Mutations in a nanobody modelled against a Micrococcales cysteine methyltransferase

Target sequence, possibly one domain of the enzyme: MRTRRWRWTLSTDTTTHTDPTLETAPERQRLRAAVVKTMRSVPAGRVATYGDIAEAVGIGARQAGRLVAQESDSGPWWRIVYADGTAAHCHGGTAPELLRSEGVGFRRQRVDMTRFRIGA

Starting nanobody sequence: QVQLQESGGGLVQAGGSLRLSCAASGNIRRIAAMGWYRQAPGKEREFVASIYWFGGTDYADSVKGRFTISRDNAKNTVYLQMNSLKPEDTAVYYCAVDLLGGGPGVDGVDYWGQGTQVTVSS

In silico complex, binder last:
Amino acid sequence: MRTRRWRWTLSTDTTTHTDPTLETAPERQRLRAAVVKTMRSVPAGRVATYGDIAEAVGIGARQAGRLVAQESDSGPWWRIVYADGTAAHCHGGTAPELLRSEGVGFRRQRVDMTRFRIGA
Amino acid sequence: QVQLQESGGGLVQAGGSLRLSCAASGNIRRIAAMGWYRQAPGKEREFVASIYWFGGTDYADSVKGRFTISRDNAKNTVYLQMNSLKPEDTAVYYCAVDLLGGGPGVDGVDYWGQGTQVTVSS
Repeated sequence: MRTRRWRWTLSTDTTTHTDPTLETAPERQRLRAAVVKTMRSVPAGRVATYGDIAEAVGIGARQAGRLVAQESDSGPWWRIVYADGTAAHCHGGTAPELLRSEGVGFRRQRVDMTRFRIGA
Repeated sequence: QVQLQESGGGLVQAGGSLRLSCAASGNIRRIAAMGWYRQAPGKEREFVASIYWFGGTDYADSVKGRFTISRDNAKNTVYLQMNSLKPEDTAVYYCAVDLLGGGPGVDGVDYWGQGTQVTVSS
């Protein structure tokens, strides 16, 4: 069996979340999934900020940061950076090496956000 | 409800090209991914290509280098440019959409198109 990559599977659930202050267990799972999907959507050679993730999902930036960290084994966590271009600190500080291997450029030890942030 | 309208299928000689389109309409909010699956007679539906919210793409190994997925966000439309077509690409091609707030899983399709036939003759 080949190793699974992130790919779509069938879903028929049409329920949506509307209020993060009244989260239920199914709503927490939807927020996790939305964060993972959004993180996976960042192409190699580009970065997004935790704020970009937060805006896409409709949550606060601190919550987006916690969910990206919790789901780091489910997507390209190294492509999610702080607003100033600082790479993620987790996984032994390996994010800069992963980003450089994807062709992401740095200035003063931070990602060059003017060139490599999604939408730049 | 989201409606998907595929177009661009047809009959083409081996080595030829086709461009599929899929326009999404209705109550669309945030599209996590749009893409294409295909199903040949007697086979299971298989993944072909997808494009994600921030522009990342993914392709089945069998189509890499020959097929290119792209989108027009203003029109909520995804395109599949199929070059160097082979008889084994013959299938019904289905548009698929996954919404960010749709299902509880990280991988899933919320809506399917009706399919468009692609036939590649030798």

The site comprised the target's helical stretches around K37 and A56, the loop following S41, an N-terminal segment rich in arginine and tryptophan, and I118. The binder approached it mainly through CDR2 and CDR3. Residues are numbered sequentially along each chain, not by an antibody scheme. All structures and outcomes described here were computed rather than measured.

Round 1 combined A33I in CDR1 with Y52N in CDR2, and the variant was predicted to bind far worse than the starting design. Binder Y52 had rested against target W6, W8 and S41, while binder A33 only grazed W8. The variant could not be placed reliably. Trading an aromatic ring for a small amide may have removed useful packing, although the bulkier isoleucine could also have contributed.

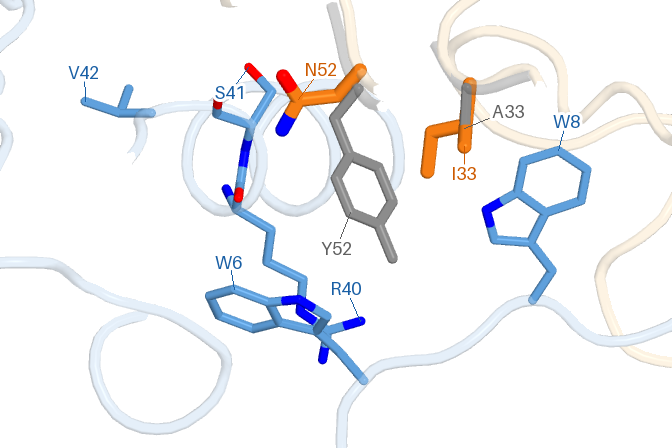
A33I and Y52N near target W6, W8 and S41, with old side chains gray, new ones orange and target residues blue. Each close-up shows one of several predicted models, with close polar atoms joined by dashes; some don't hold up in repeat predictions, and the text doesn't count them.

Round 2 tested D98M in CDR3, and its predicted binding was judged far worse. Binder D98 had packed against target K37 and formed a salt bridge with it. Methionine cannot pair with that charge, and no dependable pose emerged, suggesting that nothing in this design made up for the loss.

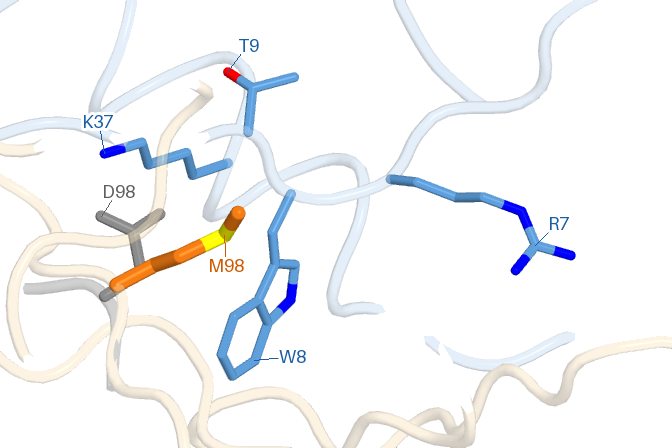
D98M near target W8 and K37.

In round 3, Y52G, Y59W and L100E together severely compromised predicted affinity. Glycine removed the binder's Y52 ring, and glutamate put a charge where L100 had met the nonpolar target A34. Binder Y59 had hydrogen-bonded to target R7 through a backbone contact, making the effect of tryptophan harder to anticipate. The variant had no reliable pose.

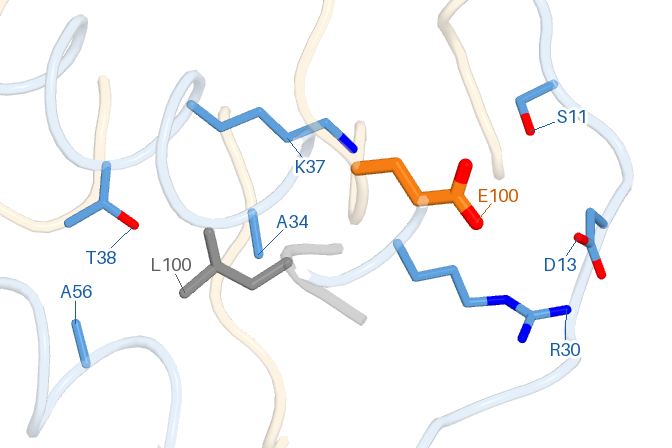
L100E near target R30, A34 and K37.

After G103L in round 4, the binder was expected to hold the target far more loosely than the running best. This CDR3 glycine had only brushed target R30, so lost contacts do not explain why the modelled pose became uncertain. Leucine may have been too large for the loop at this point.

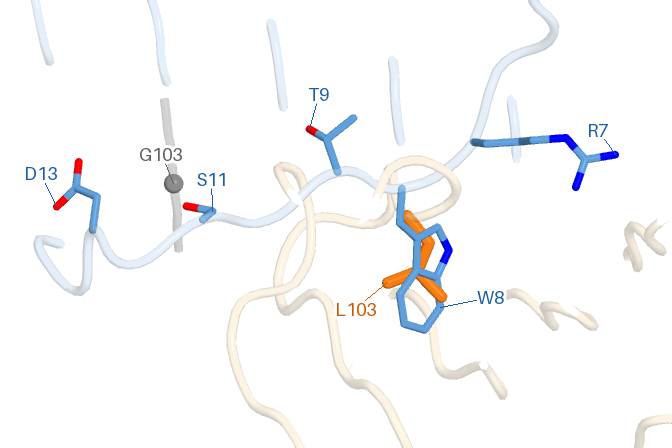
G103L near target R7, W8 and T9.

Round 5 introduced G102L, P104L and Y111T, all in CDR3, and the variant was predicted to bind far worse. Binder G102 had skimmed target R30, P104 had leaned on target Q29, and Y111 had made no persistent contact. No credible complex was obtained. With so little direct contact at stake, an altered loop shape is a possible cause.

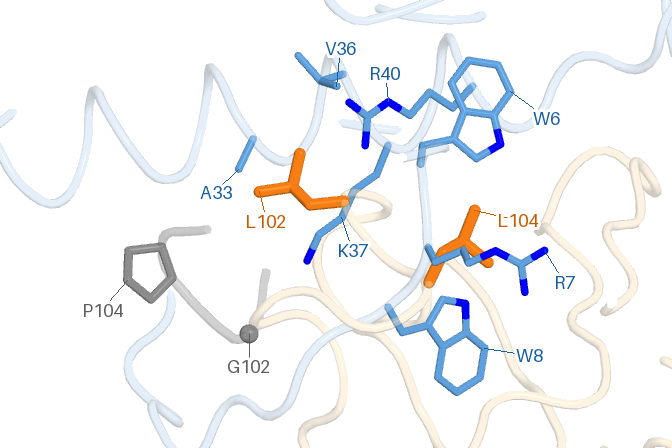
G102L and P104L near target W6, A33 and K37.

The round 6 variant carried W53R, G56A and G102S, and its computed binding was judged far worse. Binder W53 had packed on target A56, and binder G56 had shared a backbone hydrogen bond with target S41. Arginine added positive charge near an already basic surface, which may have been unfavorable, but without a settled pose the three mutations could not be separated.

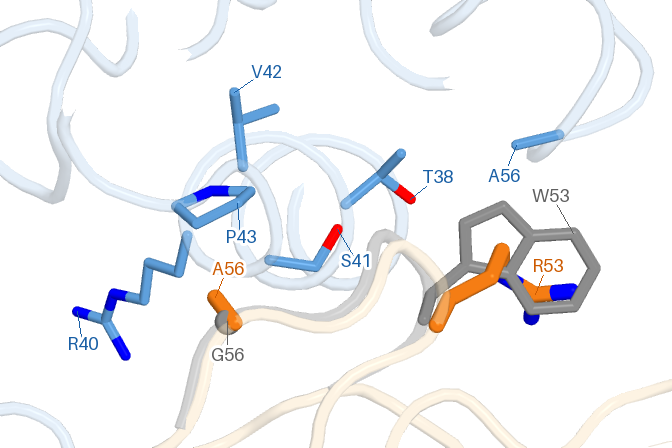
W53R and G56A near target R40, S41 and A56.

In round 7, P104G boosted predicted affinity and gave a new running best. The binder's proline had packed on target Q29, whereas the glycine made no lasting contact, and the pose shifted. The gain therefore seems indirect: releasing the proline's constraint on the backbone may have let CDR3 settle more comfortably. P104G was carried forward.

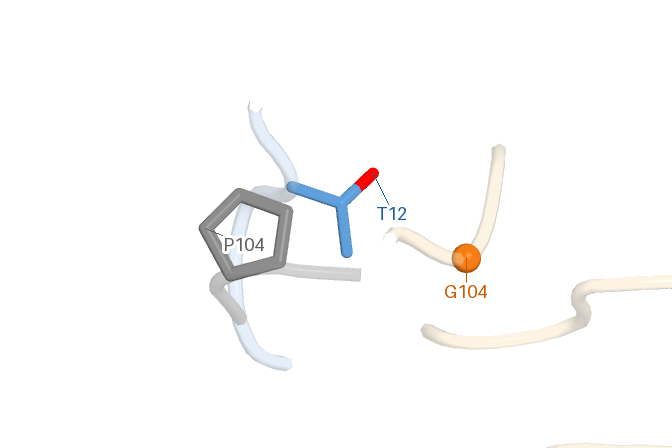
P104G with target T12.

After D98M was applied to this new background in round 8, the modelled binder held on far more loosely than the running best. Binder D98 now lay against target W6 while retaining its salt bridge to K37. The mutant could not be positioned with confidence, so the freer loop apparently did not suffice to accommodate methionine.

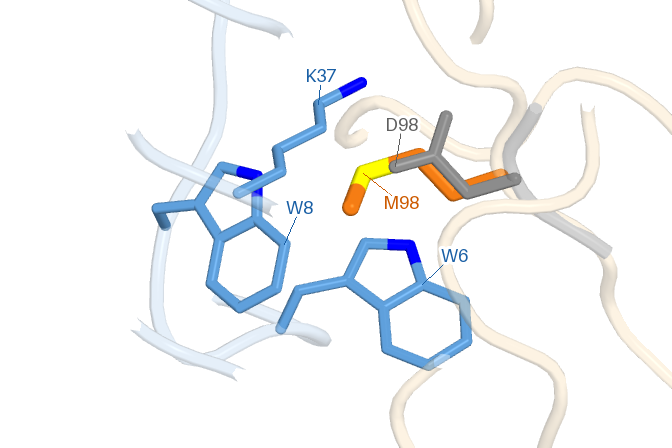
D98M near target W6, W8 and K37.

Round 9 placed G55N, G56E and D58E in CDR2, and the variant was predicted to bind far worse. Binder G55 had lightly touched target S41 and P43, G56 had bonded to the S41 backbone, and D58 had formed a salt bridge with target R7. No reliable pose remained. Glutamate preserved the charge at 58, so crowding of the glycine turn is plausible, though the longer acid might also have fitted poorly.

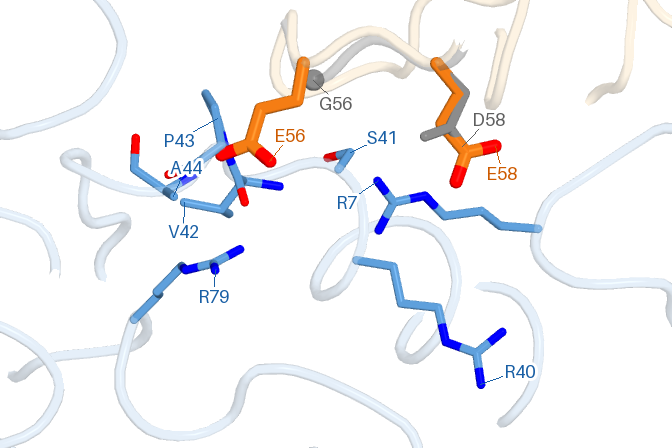
G56E and D58E near target R7, S41 and P43.

Round 10 paired G103T with G108A in CDR3, and predicted binding was judged better. Binder T103 just reached target R30, where the glycine had no stable contact, and A108 gave up a faint touch on target W6. The pose shifted, and binder D107 gained a salt bridge with target R40, while S50 and V109 lost packing on target W6 and Y52 lost it on W8. The new charge pair may have outweighed those losses. Both mutations entered the running best, with neither individually credited.

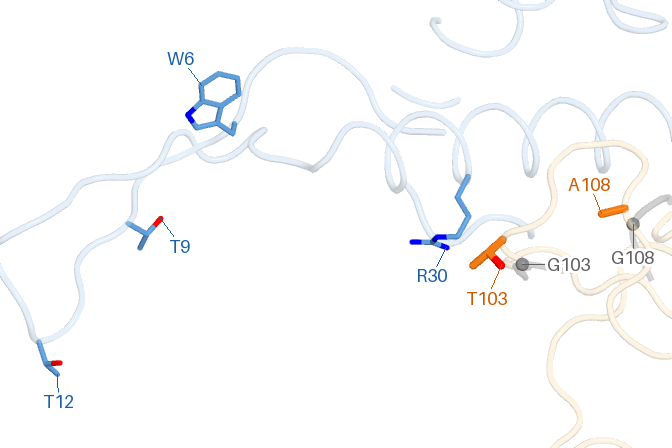
G103T and G108A with target W6 and R30.

In round 11, G56A, D98M and the reversion A108G sharply compromised predicted affinity. They added a methyl group beside the binder's backbone bond to target S41, removed its salt bridge to target K37 and undid part of the preceding change. The model gave no trustworthy pose, leaving each contribution unresolved.

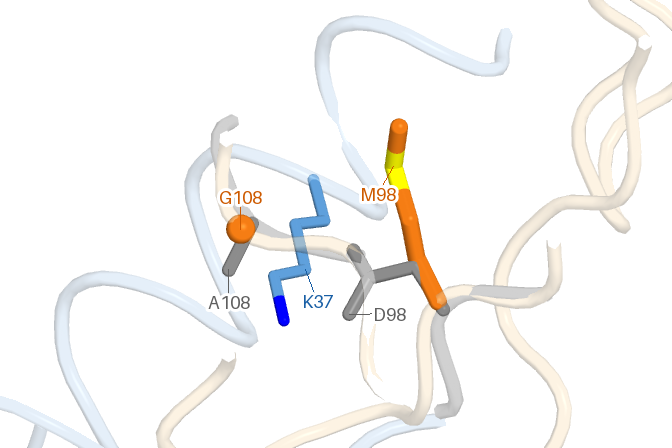
D98M and A108G with target K37.

After Y52G, G56K and L100F in round 12, the binder was expected to hold on far more loosely. Binder Y52 had packed on target S41, next to the backbone bond made by G56, and L100 had nestled among target A34, K37 and A56. No convincing pose was found. The missing ring, the long cationic lysine or the wider phenylalanine could each have disturbed these close fits.

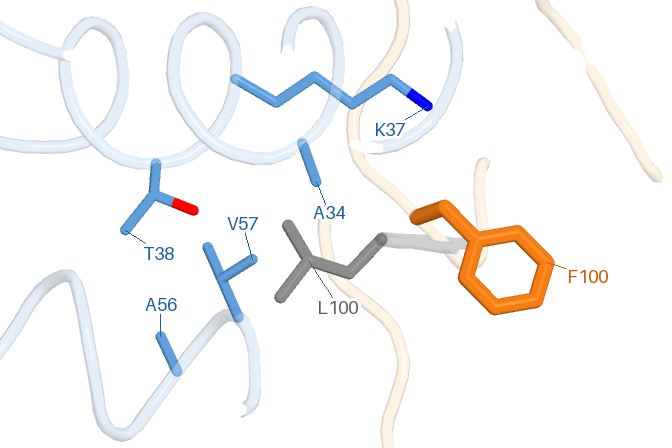
L100F near target A34, K37 and A56.

Round 13 introduced R30N in CDR1 with D98R and D107N in CDR3, and the variant was predicted to bind far worse. Binder R30 had hydrogen-bonded to the backbone of target E55 and A56, and the two aspartates had paired with target K37 and R40. In the different pose that resulted, neither asparagine kept a steady contact, and R98 instead bonded to the target S41 backbone and packed on P43. Losing both acids, and adding a base in place of one, probably suited this basic helix poorly.

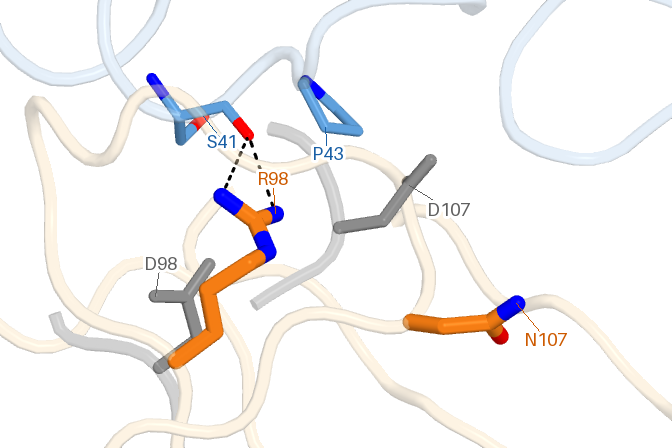
D98R and D107N with target S41 and P43.

The round 14 variant carried F54L and L100K, and its computed binding was judged far worse. The binder's F54 ring had sat among target T38, S41, V42, D52 and I118, with a backbone hydrogen bond to S41. In a different pose, leucine retained only packing on S41 and I118, while K100 left the helices and scarcely reached target L10 and S11. Leucine may have underfilled the pocket, and lysine may have been repelled by target K37.

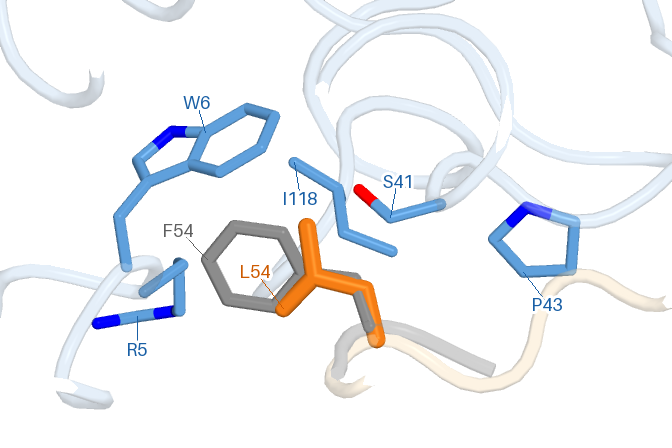
F54L with target S41, P43 and I118.

In round 15, G55I, D98E and L100F greatly compromised predicted affinity. They put a branched side chain into the CDR2 turn beside target S41 and P43, lengthened the acid paired with target K37 and enlarged the residue against target A34 and A56. Keeping the negative charge did not secure a reliable pose, which suggests a problem of shape.

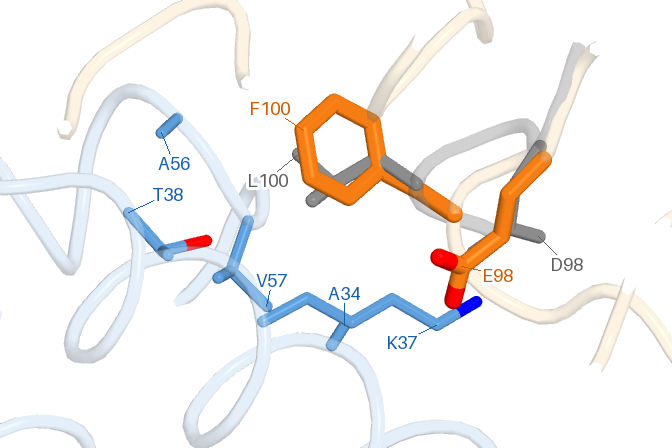
L100F and D98E near target A34, K37 and A56.

After Y52L and F54I in round 16, the modelled binder held on far more loosely than the running best. Both CDR2 rings had packed against target S41, with F54 extending into the pocket by V42 and I118. The variant found no dependable pose, implying that hydrophobicity alone could not replace at least one of these flat rings.

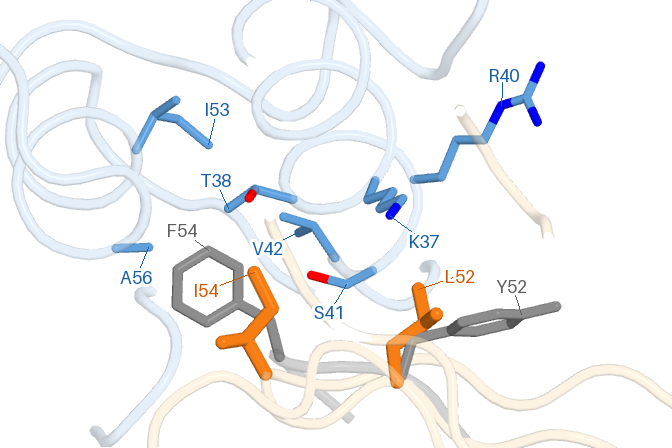
F54I and Y52L near target T38, S41 and V42.

Round 17 combined W53I, G56A and D98M, and the variant was predicted to bind far better. Binder I53 only skimmed target S41, where tryptophan had packed on target A56. Binder A56 kept the backbone bond to S41 and added packing on S41 and P43. M98 exchanged the salt bridge for nonpolar contact with target W6 and K37. As the pose shifted, binder Y37 bonded to the W6 backbone, S50 regained W6 and Y52 packed on target R40, while binder R30 lost its packing on target A56.

All three mutations were carried forward. G56A and D98M had fared badly together in round 11, which retained W53 and reverted A108. Their benefit thus appears to depend on context, perhaps because the smaller residue at 53 allowed the binder to reseat.

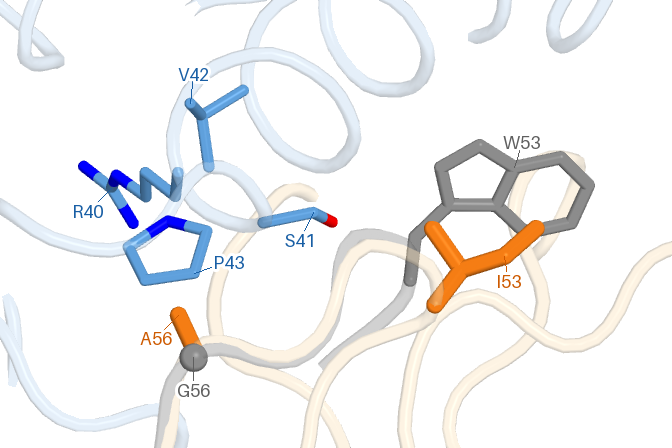
G56A and W53I with target R40, S41 and P43.

Round 18 tested M98V, L99I and G105S in CDR3, and predicted binding was judged far worse. Binder V98 still packed on target K37 but no longer reached W6. I99 preserved the backbone hydrogen bond to K37, whereas S105 lost the one glycine had made. Binder F47 and Y59 also lost their contacts with target R5, and Y52 its packing on R40. The shorter side chain at 98 and the disturbed bond at 105 may together have loosened the wider interface.

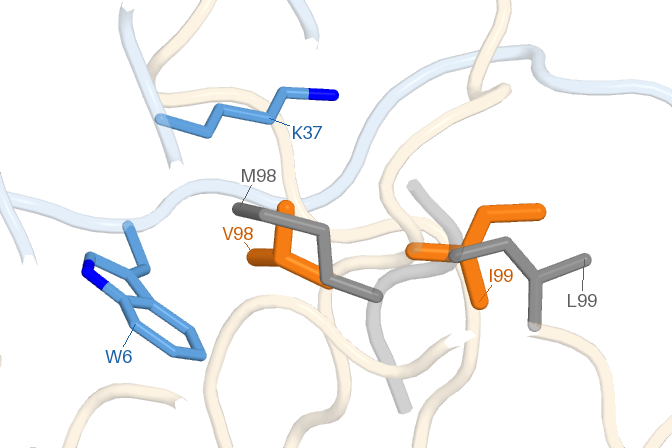
M98V and L99I near target W6 and K37.

The best design overall was that of round 17, carrying W53I, G56A, D98M, G103T, P104G and G108A. It had a confidently modelled interface and was predicted to bind far better than the start.

Final nanobody sequence: QVQLQESGGGLVQAGGSLRLSCAASGNIRRIAAMGWYRQAPGKEREFVASIYIFGATDYADSVKGRFTISRDNAKNTVYLQMNSLKPEDTAVYYCAVMLLGGTGGVDAVDYWGQGTQVTVSS

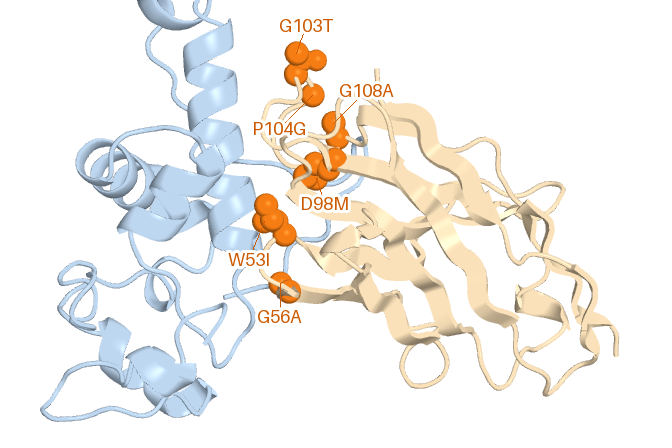
The whole final complex, with the target pale blue, the binder pale orange and side chains that differ from the start as orange spheres.

Against this target, the predictions favor aromatic residues at binder positions 52 and 54, with tyrosine against target R40 and S41 and phenylalanine in the pocket formed by T38, S41, V42, D52 and I118. Binder 55 and 56 are best kept small, as glycine and alanine, so that their backbones can bond to target S41. Along the target helix, the models favor leucine at binder 100 against A34, valine at 106 against A33 and V36, hydrogen bonds from the backbones of 99, 100 and G105 to K37, and a flexible glycine at 104.

Target W6 was best served by nonpolar packing from binder A33, S50, A96, M98 and V109. Methionine at 98 was favored only alongside I53, A56 and A108, and aspartate was otherwise preferred. Acids at binder 58 and 61 paired with target R5, and one at 107 with R40. The predictions argue against bulky residues in the CDR2 turn at 55 and 56, leucine at 102 to 104, charged or aromatic replacements at 100, and added positive charge facing the basic helix, although most of these were tested only in combination.